Mutating a minibinder against a lipocalin-like protein

The target is a lipocalin-like domain-containing protein from Myxococcia.

Target sequence: MPMRRFSWLCALSLLGLLGTACGDPCGDPEDRLVPLSELPCNMTNAEGVWESHPFPPLVTEACNWLEFRGCSTYEIEHPLGRIPSDIIGYISFEQDGRLSTLGSGNSFVIEEAGDSTVIIRNTQNQLFYLRLVLQ

Starting binder sequence: SDAEMLARIQELVDRLEGLGIPLDRHMRHDLDQARLLLDNPGEFSSEPIEFFLDNFEEFVEEIEAAQ

Computed backbone of the complex, before any changes:
């Protein structure tokens, strides 16, 4: 319905007003599933806020942030049992999350959010490491 | 250069803190990361510094415009 999506009606390959995200540099991104068992350091606080990884980072490789490969879509399991009311992603160039930035539409797109999963896409052709905070 | 980027980051920190407004999660996060960069020159390569600077500058400008 919005003009995106690109059922732009035209055979789309060249168009674009909204092709500012244009030339999705990734084409068809790869899909990856991240079950909760692959997030061994995940935690939920007393207020019901879920974090995929602790912050500040623990000094252990078991708690390295999630590989967030360029041009990939990740279906990430969460334990909330409800659609999160807030989804915050932090991305870093470092496995331990040093020097992280809040994810934004240029590097971090929320595709879907459900009772037990969120679907997050890396829209850059760049490896980052990801930590999620869900409420 | 890295030194120029760090100087710009310090300037942005001063501008954001100079607004005197309550810090939300995003402001606290970015200020903490800016401090990490400023306190540890040479620990990060230029690309991560530039990526942070670009995002931080845009964020500070958005906050300033909302005032």
């Amino acid at each position: 319905m919005p003009m995106r999506r690109f059922s732009w009606l035209c055979a789309l390959s060249l168009l674009g007003l909204l092709g500012t995200a244009c030339g999705d540099p990734c084409g068809d991104p790869e899909d990856r599933l991240v079950p909760l068992s692959e997030l061994p350091c995940n935690m939920t606080n007393a207020e019901g806020v879920w974090e995929s990884h602790p912050f500040p980072p623990l000094v252990t490789e078991a708690c390295n942030w999630l590989e967030f490969r360029g041009c990939s879509t990740y279906e990430i399991e969460h334990p909330l049992g409800r659609i999160p009311s807030d989804i915050i992603g932090y991305i870093s160039f470092e496995q331990d999350g040093r020097l992280s930035t809040l994810g934004s539409g240029n590097s971090f797109v929320i595709e879907e959010a459900g009772d037990s999963t969120v679907i997050i896409r890396n829209t850059q052709n760049q490896l980052f490491y990801l930590r999620l905070v869900l409420q | 250069s890295d030194a120029e980027m760090l100087a710009r980051i310090q300037e942005l920190v001063d501008r954001l803190e100079g607004l005197g407004i309550p810090l939300d999660r995003h402001m606290r996060h970015d200020l903490d990361q800016a401090r990490l960069l400023l306190d540890n020159p040479g620990e990060f390569s230029s690309e991560p510094i530039e990526f942070f600077l670009d995002n931080f500058e845009e964020f500070v400008e958005e906050i300033e415009a909302a005032q």

All structures and effects on binding described here come from computational prediction, and none has been measured in a laboratory.

The first design carries H29S/F44V, and in terms of predicted binding it is a step backward from the starting sequence, which remains the parent. In the parent, binder His29 on helix 2 rests against target Tyr90 and hydrogen-bonds to the side chain and backbone of Ser100. Phe44, in a binder loop, lies against target Arg98 and Leu99. Both replacements are smaller and may fall short of these partners, but the mutant cannot be placed reliably on the target, and neither mutation can be blamed alone.

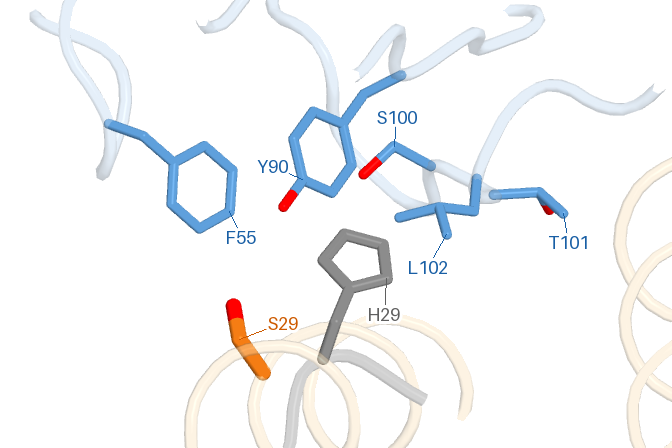
H29S is overlaid on the parent pose near target Tyr90 and Ser100, with the old side chain gray, the new one orange and target residues blue. Dashes in these pictures mark polar contacts in a single prediction; the text goes by what most predictions agree on, which may be fewer bonds.

The E43Y mutant is expected to bind the target less avidly than the parent sequence. Glu43, in the binder loop, forms a salt bridge with target Arg98. Tyrosine can hydrogen-bond but carries no negative charge, so losing the ion pair plausibly explains why no dependable binding mode emerges.

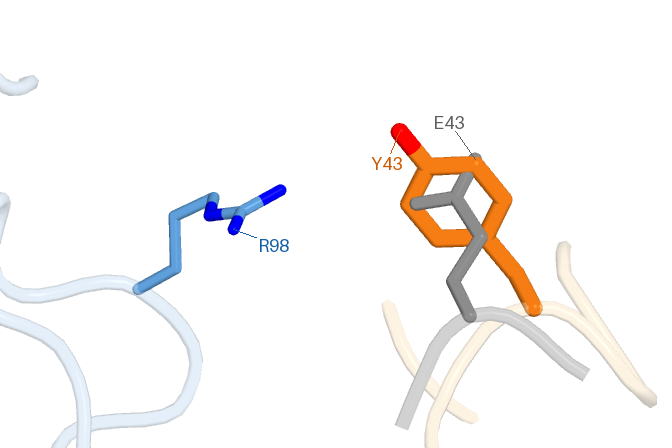
The binder mutation E43Y is shown beside target Arg98.

Summed up in a word, the prediction for P48Q/N55Q is worse. On binder helix 3, Pro48 touches target Phe93 and Asn55 touches target Thr101. Glutamine is longer and more flexible than either residue and may fit poorly at one site or both. The mutant's placement is too uncertain to say which.

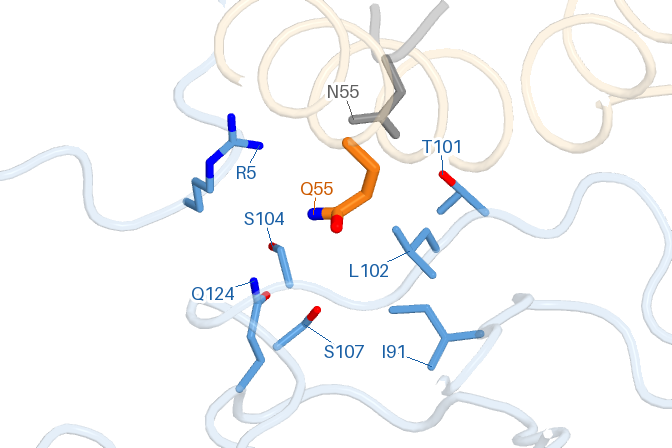
N55Q is shown with target residues including Thr101, Leu102 and Ser104.

For modelled binding, H29D is a step back from the parent sequence. This design changes binder His29 alone and yields no trustworthy pose. Aspartate can accept hydrogen bonds, but it adds a negative charge and has no ring to lay against target Tyr90. Histidine probably suits the site because it combines that packing with hydrogen bonds to target Ser100.

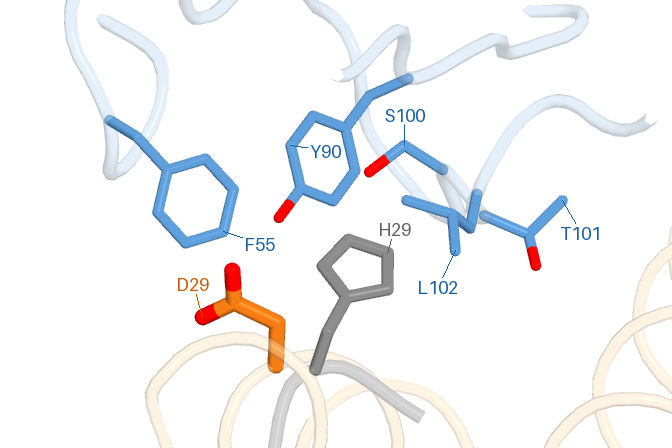
H29D is shown among target Phe55, Tyr90 and Ser100.

The Q33S/F52W mutant is predicted to bind about as well as the parent sequence. Binder Gln33 hydrogen-bonds to the target backbone at Leu99 and Ser100. In a shifted pose, Ser33 bonds to the backbone of target Gly97, Arg98 and Ser100 and to the Ser100 side chain. Binder Trp52 keeps the contact that Phe52 makes with target Leu99 and adds a hydrogen bond to the Ser100 backbone, while binder Arg25 gains a salt bridge to target Asp86.

Losses appear to offset these gains: binder His29 gives up its backbone hydrogen bond, and binder Phe44 leaves target Arg98 and Leu99. Neither mutation is carried forward.

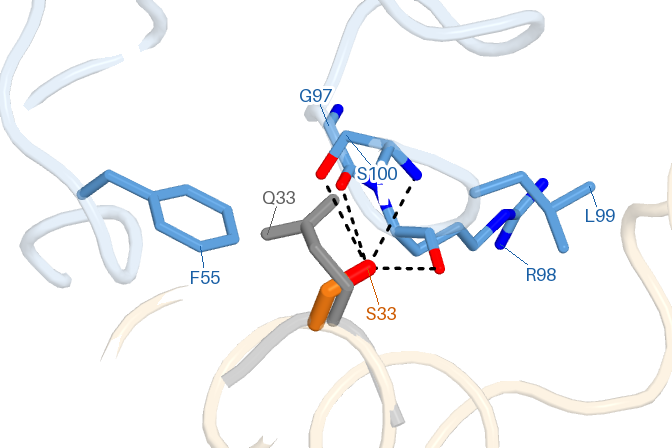
Q33S is shown near target Gly97, Arg98, Leu99 and Ser100, with the parent binder overlaid on the new pose.

In a word, the forecast for H26I/L36V is worse. Binder His26 leans on target Leu102, whereas binder Leu36 only grazes target Arg98 and Leu99. Both replacements branch at the beta carbon, which tends to be less favorable in a helix and could unsettle helix 2. With no reliable model of the complex, the cause stays open.

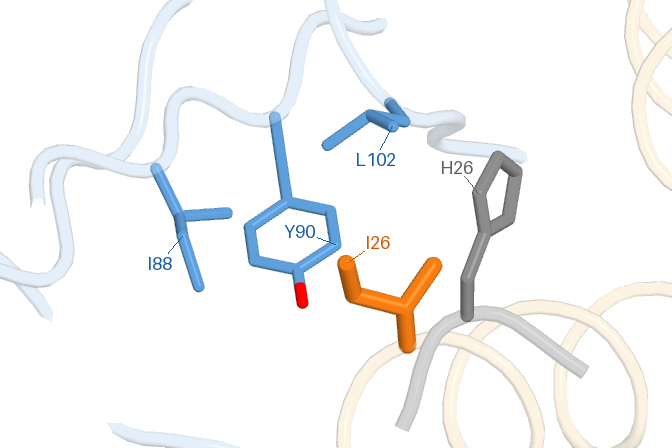
H26I is shown with target Ile88, Tyr90 and Leu102.

In terms of computed binding, L37I loses ground to the parent sequence. Binder Leu37 makes a hydrophobic contact with target Leu99, and the mutant finds no well-defined position. Because isoleucine matches leucine in size and is similarly nonpolar, the likely difference is side-chain shape or helix preference.

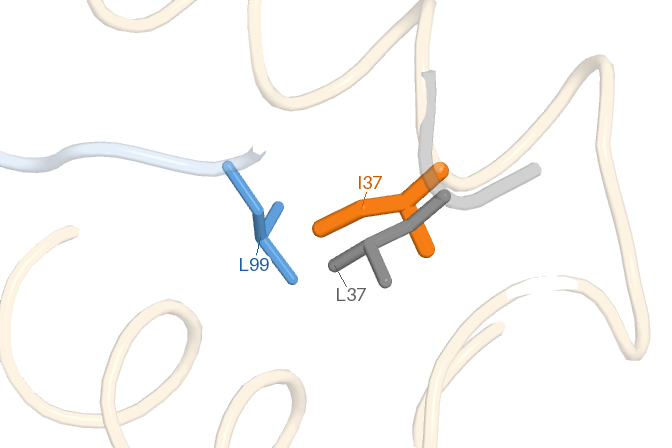
L37I is shown next to target Leu99.

The D30E mutant is expected to bind the target far more avidly than the parent sequence. Asp30, on binder helix 2, has no persistent partner. Glu30 lies against target Thr101 and Leu102 and hydrogen-bonds to the Thr101 side chain and the Leu102 backbone. The charge is unchanged, so the gain probably comes from reach, with an extra methylene group bringing the carboxylate to the target loop.

Neighboring contacts adjust as well. Binder His26 trades target Leu102 for Ile88 and a hydrogen bond to Tyr90, and binder His29 picks up target Phe55. This design becomes the parent sequence.

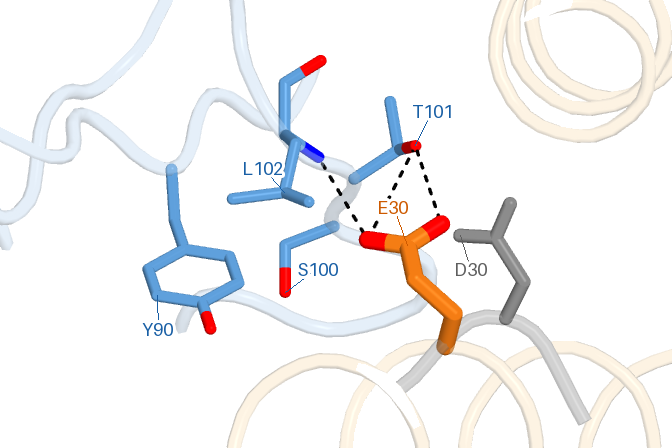
D30E is shown with target Tyr90, Ser100, Thr101 and Leu102.

Put briefly, the prediction for F51H is much worse. Phe51, on binder helix 3, nestles among target Ile91, Phe93, Thr101 and Phe128, a largely hydrophobic patch. Histidine keeps a ring but is smaller and more polar, and burying its nitrogens there is probably costly. The mutant has no convincing docked arrangement.

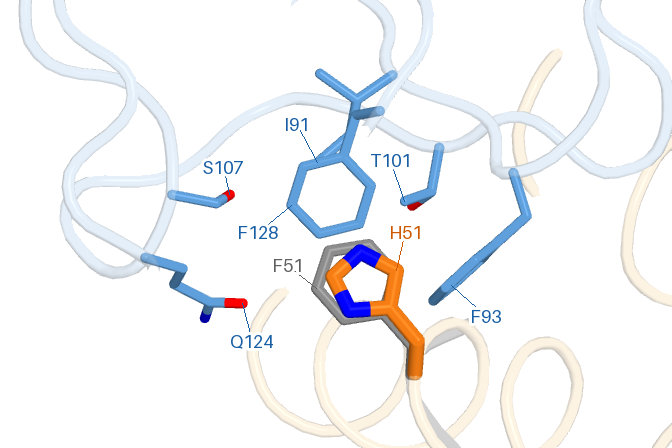
F51H is shown among target Ile91, Phe93, Thr101 and Phe128.

For predicted binding, F52E is a large step backward from the parent sequence. Binder Phe52 now covers target Leu99 and Thr101, and the mutant cannot be positioned with confidence. Glutamate removes a broad nonpolar surface and introduces a charge where it would presumably lose water without gaining a countercharge.

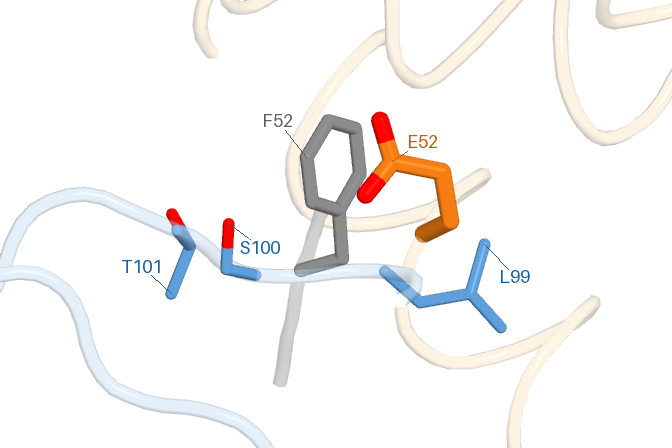
F52E is shown beside target Leu99, Ser100 and Thr101.

The E43F mutant is computed to bind far less avidly than the parent sequence, and its pose is uncertain. Phenylalanine cannot reproduce the salt bridge from binder Glu43 to target Arg98. Together with the earlier tyrosine substitution, this suggests that an aromatic ring is a poor substitute for negative charge here.

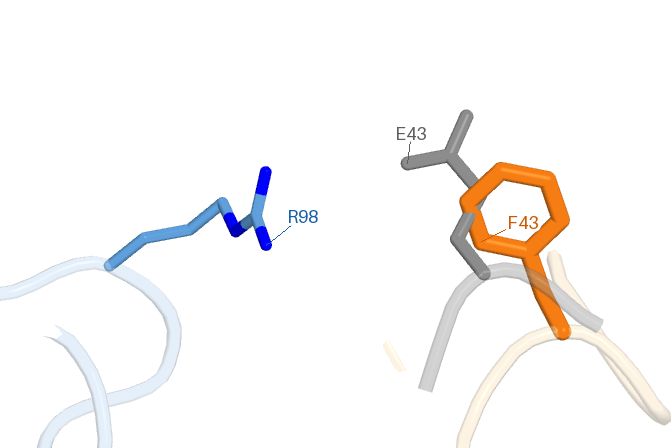
E43F is shown beside target Arg98.

The short verdict on F52A is much worse predicted binding. Alanine favors helices and adds no charge, yet this design also lacks a credible pose. Its methyl group is unlikely to span target Leu99 and Thr101. Binder position 52 therefore seems to need nonpolar bulk, consistent with the tolerance of tryptophan alongside Q33S.

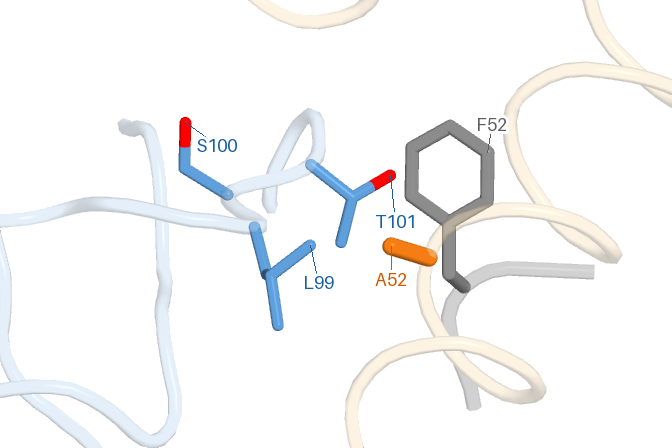
F52A is shown with target Leu99, Ser100 and Thr101.

In terms of modelled binding, P48F falls far behind the parent sequence. Binder Phe48 keeps proline's contact with target Phe93 and also reaches target Leu99. However, binder Leu37 and Phe52 both lose Leu99, and binder Glu43 loses its salt bridge to target Arg98. The large ring appears to win its new contact by displacing more valuable ones.

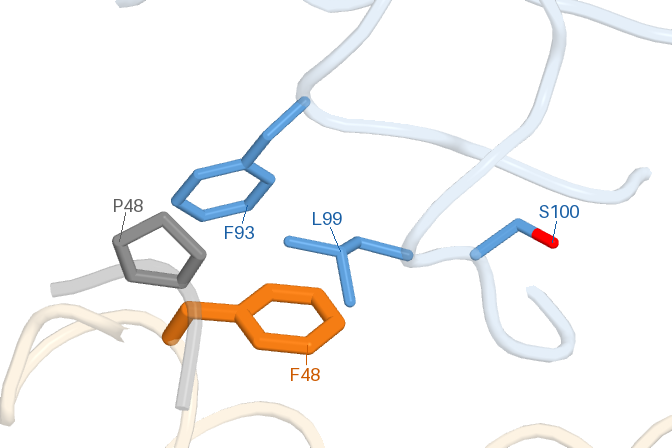
P48F is shown with target Phe93, Leu99 and Ser100.

The P48N/E58A mutant is predicted to bind the target more avidly than the parent sequence. Binder Asn48 touches target Phe93 as proline does. Binder Glu58 only brushes target Ser104, and Ala58 has no lasting contact. Elsewhere, binder Leu36 settles against target Arg98, and binder His26 regains target Leu102 as Glu30 stops packing against it, though their backbone hydrogen bond remains. These small changes do not clearly explain the gain, and neither mutation can be credited alone. Both are carried into the new parent sequence.

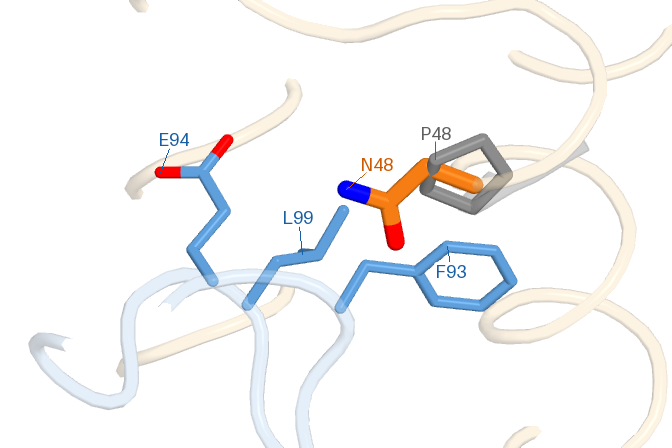
P48N is shown with target Phe93, Glu94 and Leu99.

In a word, the computed outcome of L36M is worse. Binder Leu36 rests on target Arg98, and Met36 keeps that contact while extending to target Leu99. The contacts do not account for the decline, although ordering the more flexible methionine may carry a cost.

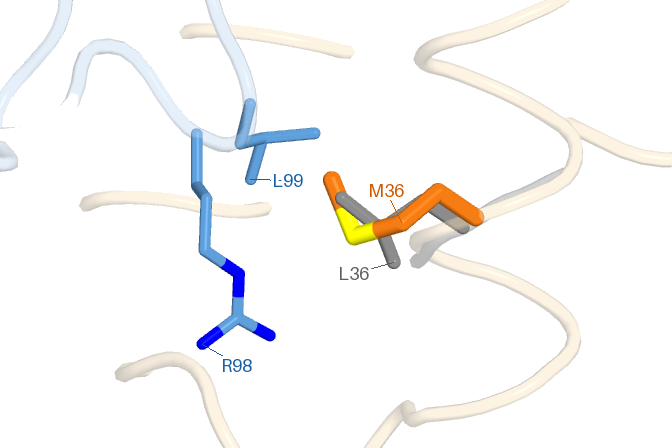
L36M is shown beside target Arg98 and Leu99.

For expected binding, E30S/F44W is a major step back from the parent sequence. Serine is probably too short to make the hydrogen bonds from binder Glu30 to target Thr101 and Leu102. Tryptophan may also crowd the site where binder Phe44 meets target Arg98 and Leu99. No reliable complex emerges, and the two effects cannot be separated.

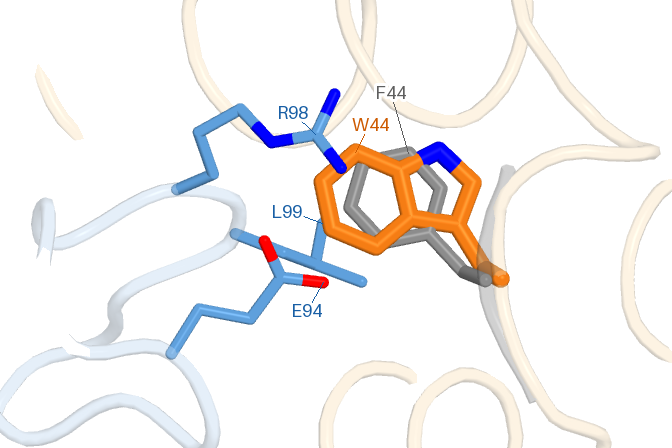
F44W is overlaid on the parent pose near target Glu94, Arg98 and Leu99.

The best design overall is D30E/P48N/E58A, which has a confidently modelled interface and is predicted to bind far better than the starting sequence.

Final binder sequence: SDAEMLARIQELVDRLEGLGIPLDRHMRHELDQARLLLDNPGEFSSENIEFFLDNFEAFVEEIEAAQ

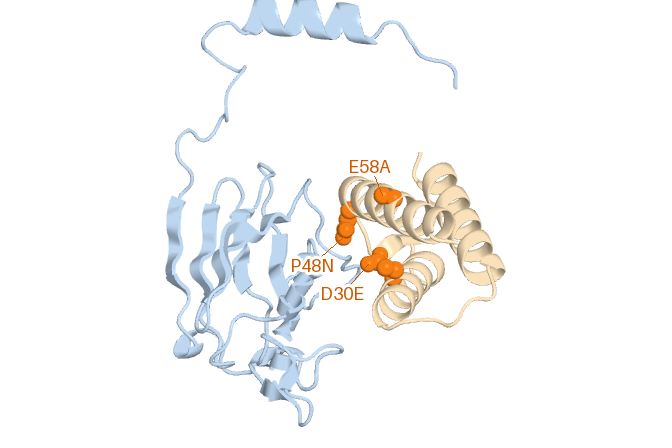
The final complex is shown with the target pale blue, the binder pale orange and the side chains that differ from the start as orange spheres.

The predictions favor a binder that engages the target loop from Arg98 to Leu102 with both hydrogen bonds and nonpolar packing. On binder helix 2, this means a glutamate at position 30, long enough to reach target Thr101 and the Leu102 backbone, and a histidine at 29 against target Tyr90 and Ser100. Binder His26 and Gln33 supply further hydrogen bonds, and leucines are preferred at 36 and 37, beside target Arg98 and Leu99. In the binder loop, an acidic residue at 43 pairs with target Arg98, with binder Phe44 packed alongside.

On binder helix 3, the predictions favor large hydrophobic rings: Phe51 for the target patch of Ile91, Phe93 and Phe128, and Phe52 for target Leu99 and Thr101. Binder position 48 suits a compact residue, with asparagine faring best when accompanied by Ala58.

The changes to avoid in the binder, on the same computed evidence, are shortening residue 30, exchanging His29 for aspartate, replacing the charge at 43 with a ring, making 51 polar, making 52 small or acidic, and putting a bulky ring at 48. Even conservative replacements for the leucines at 36 and 37 are disfavored, and any added contact must be weighed against those it displaces.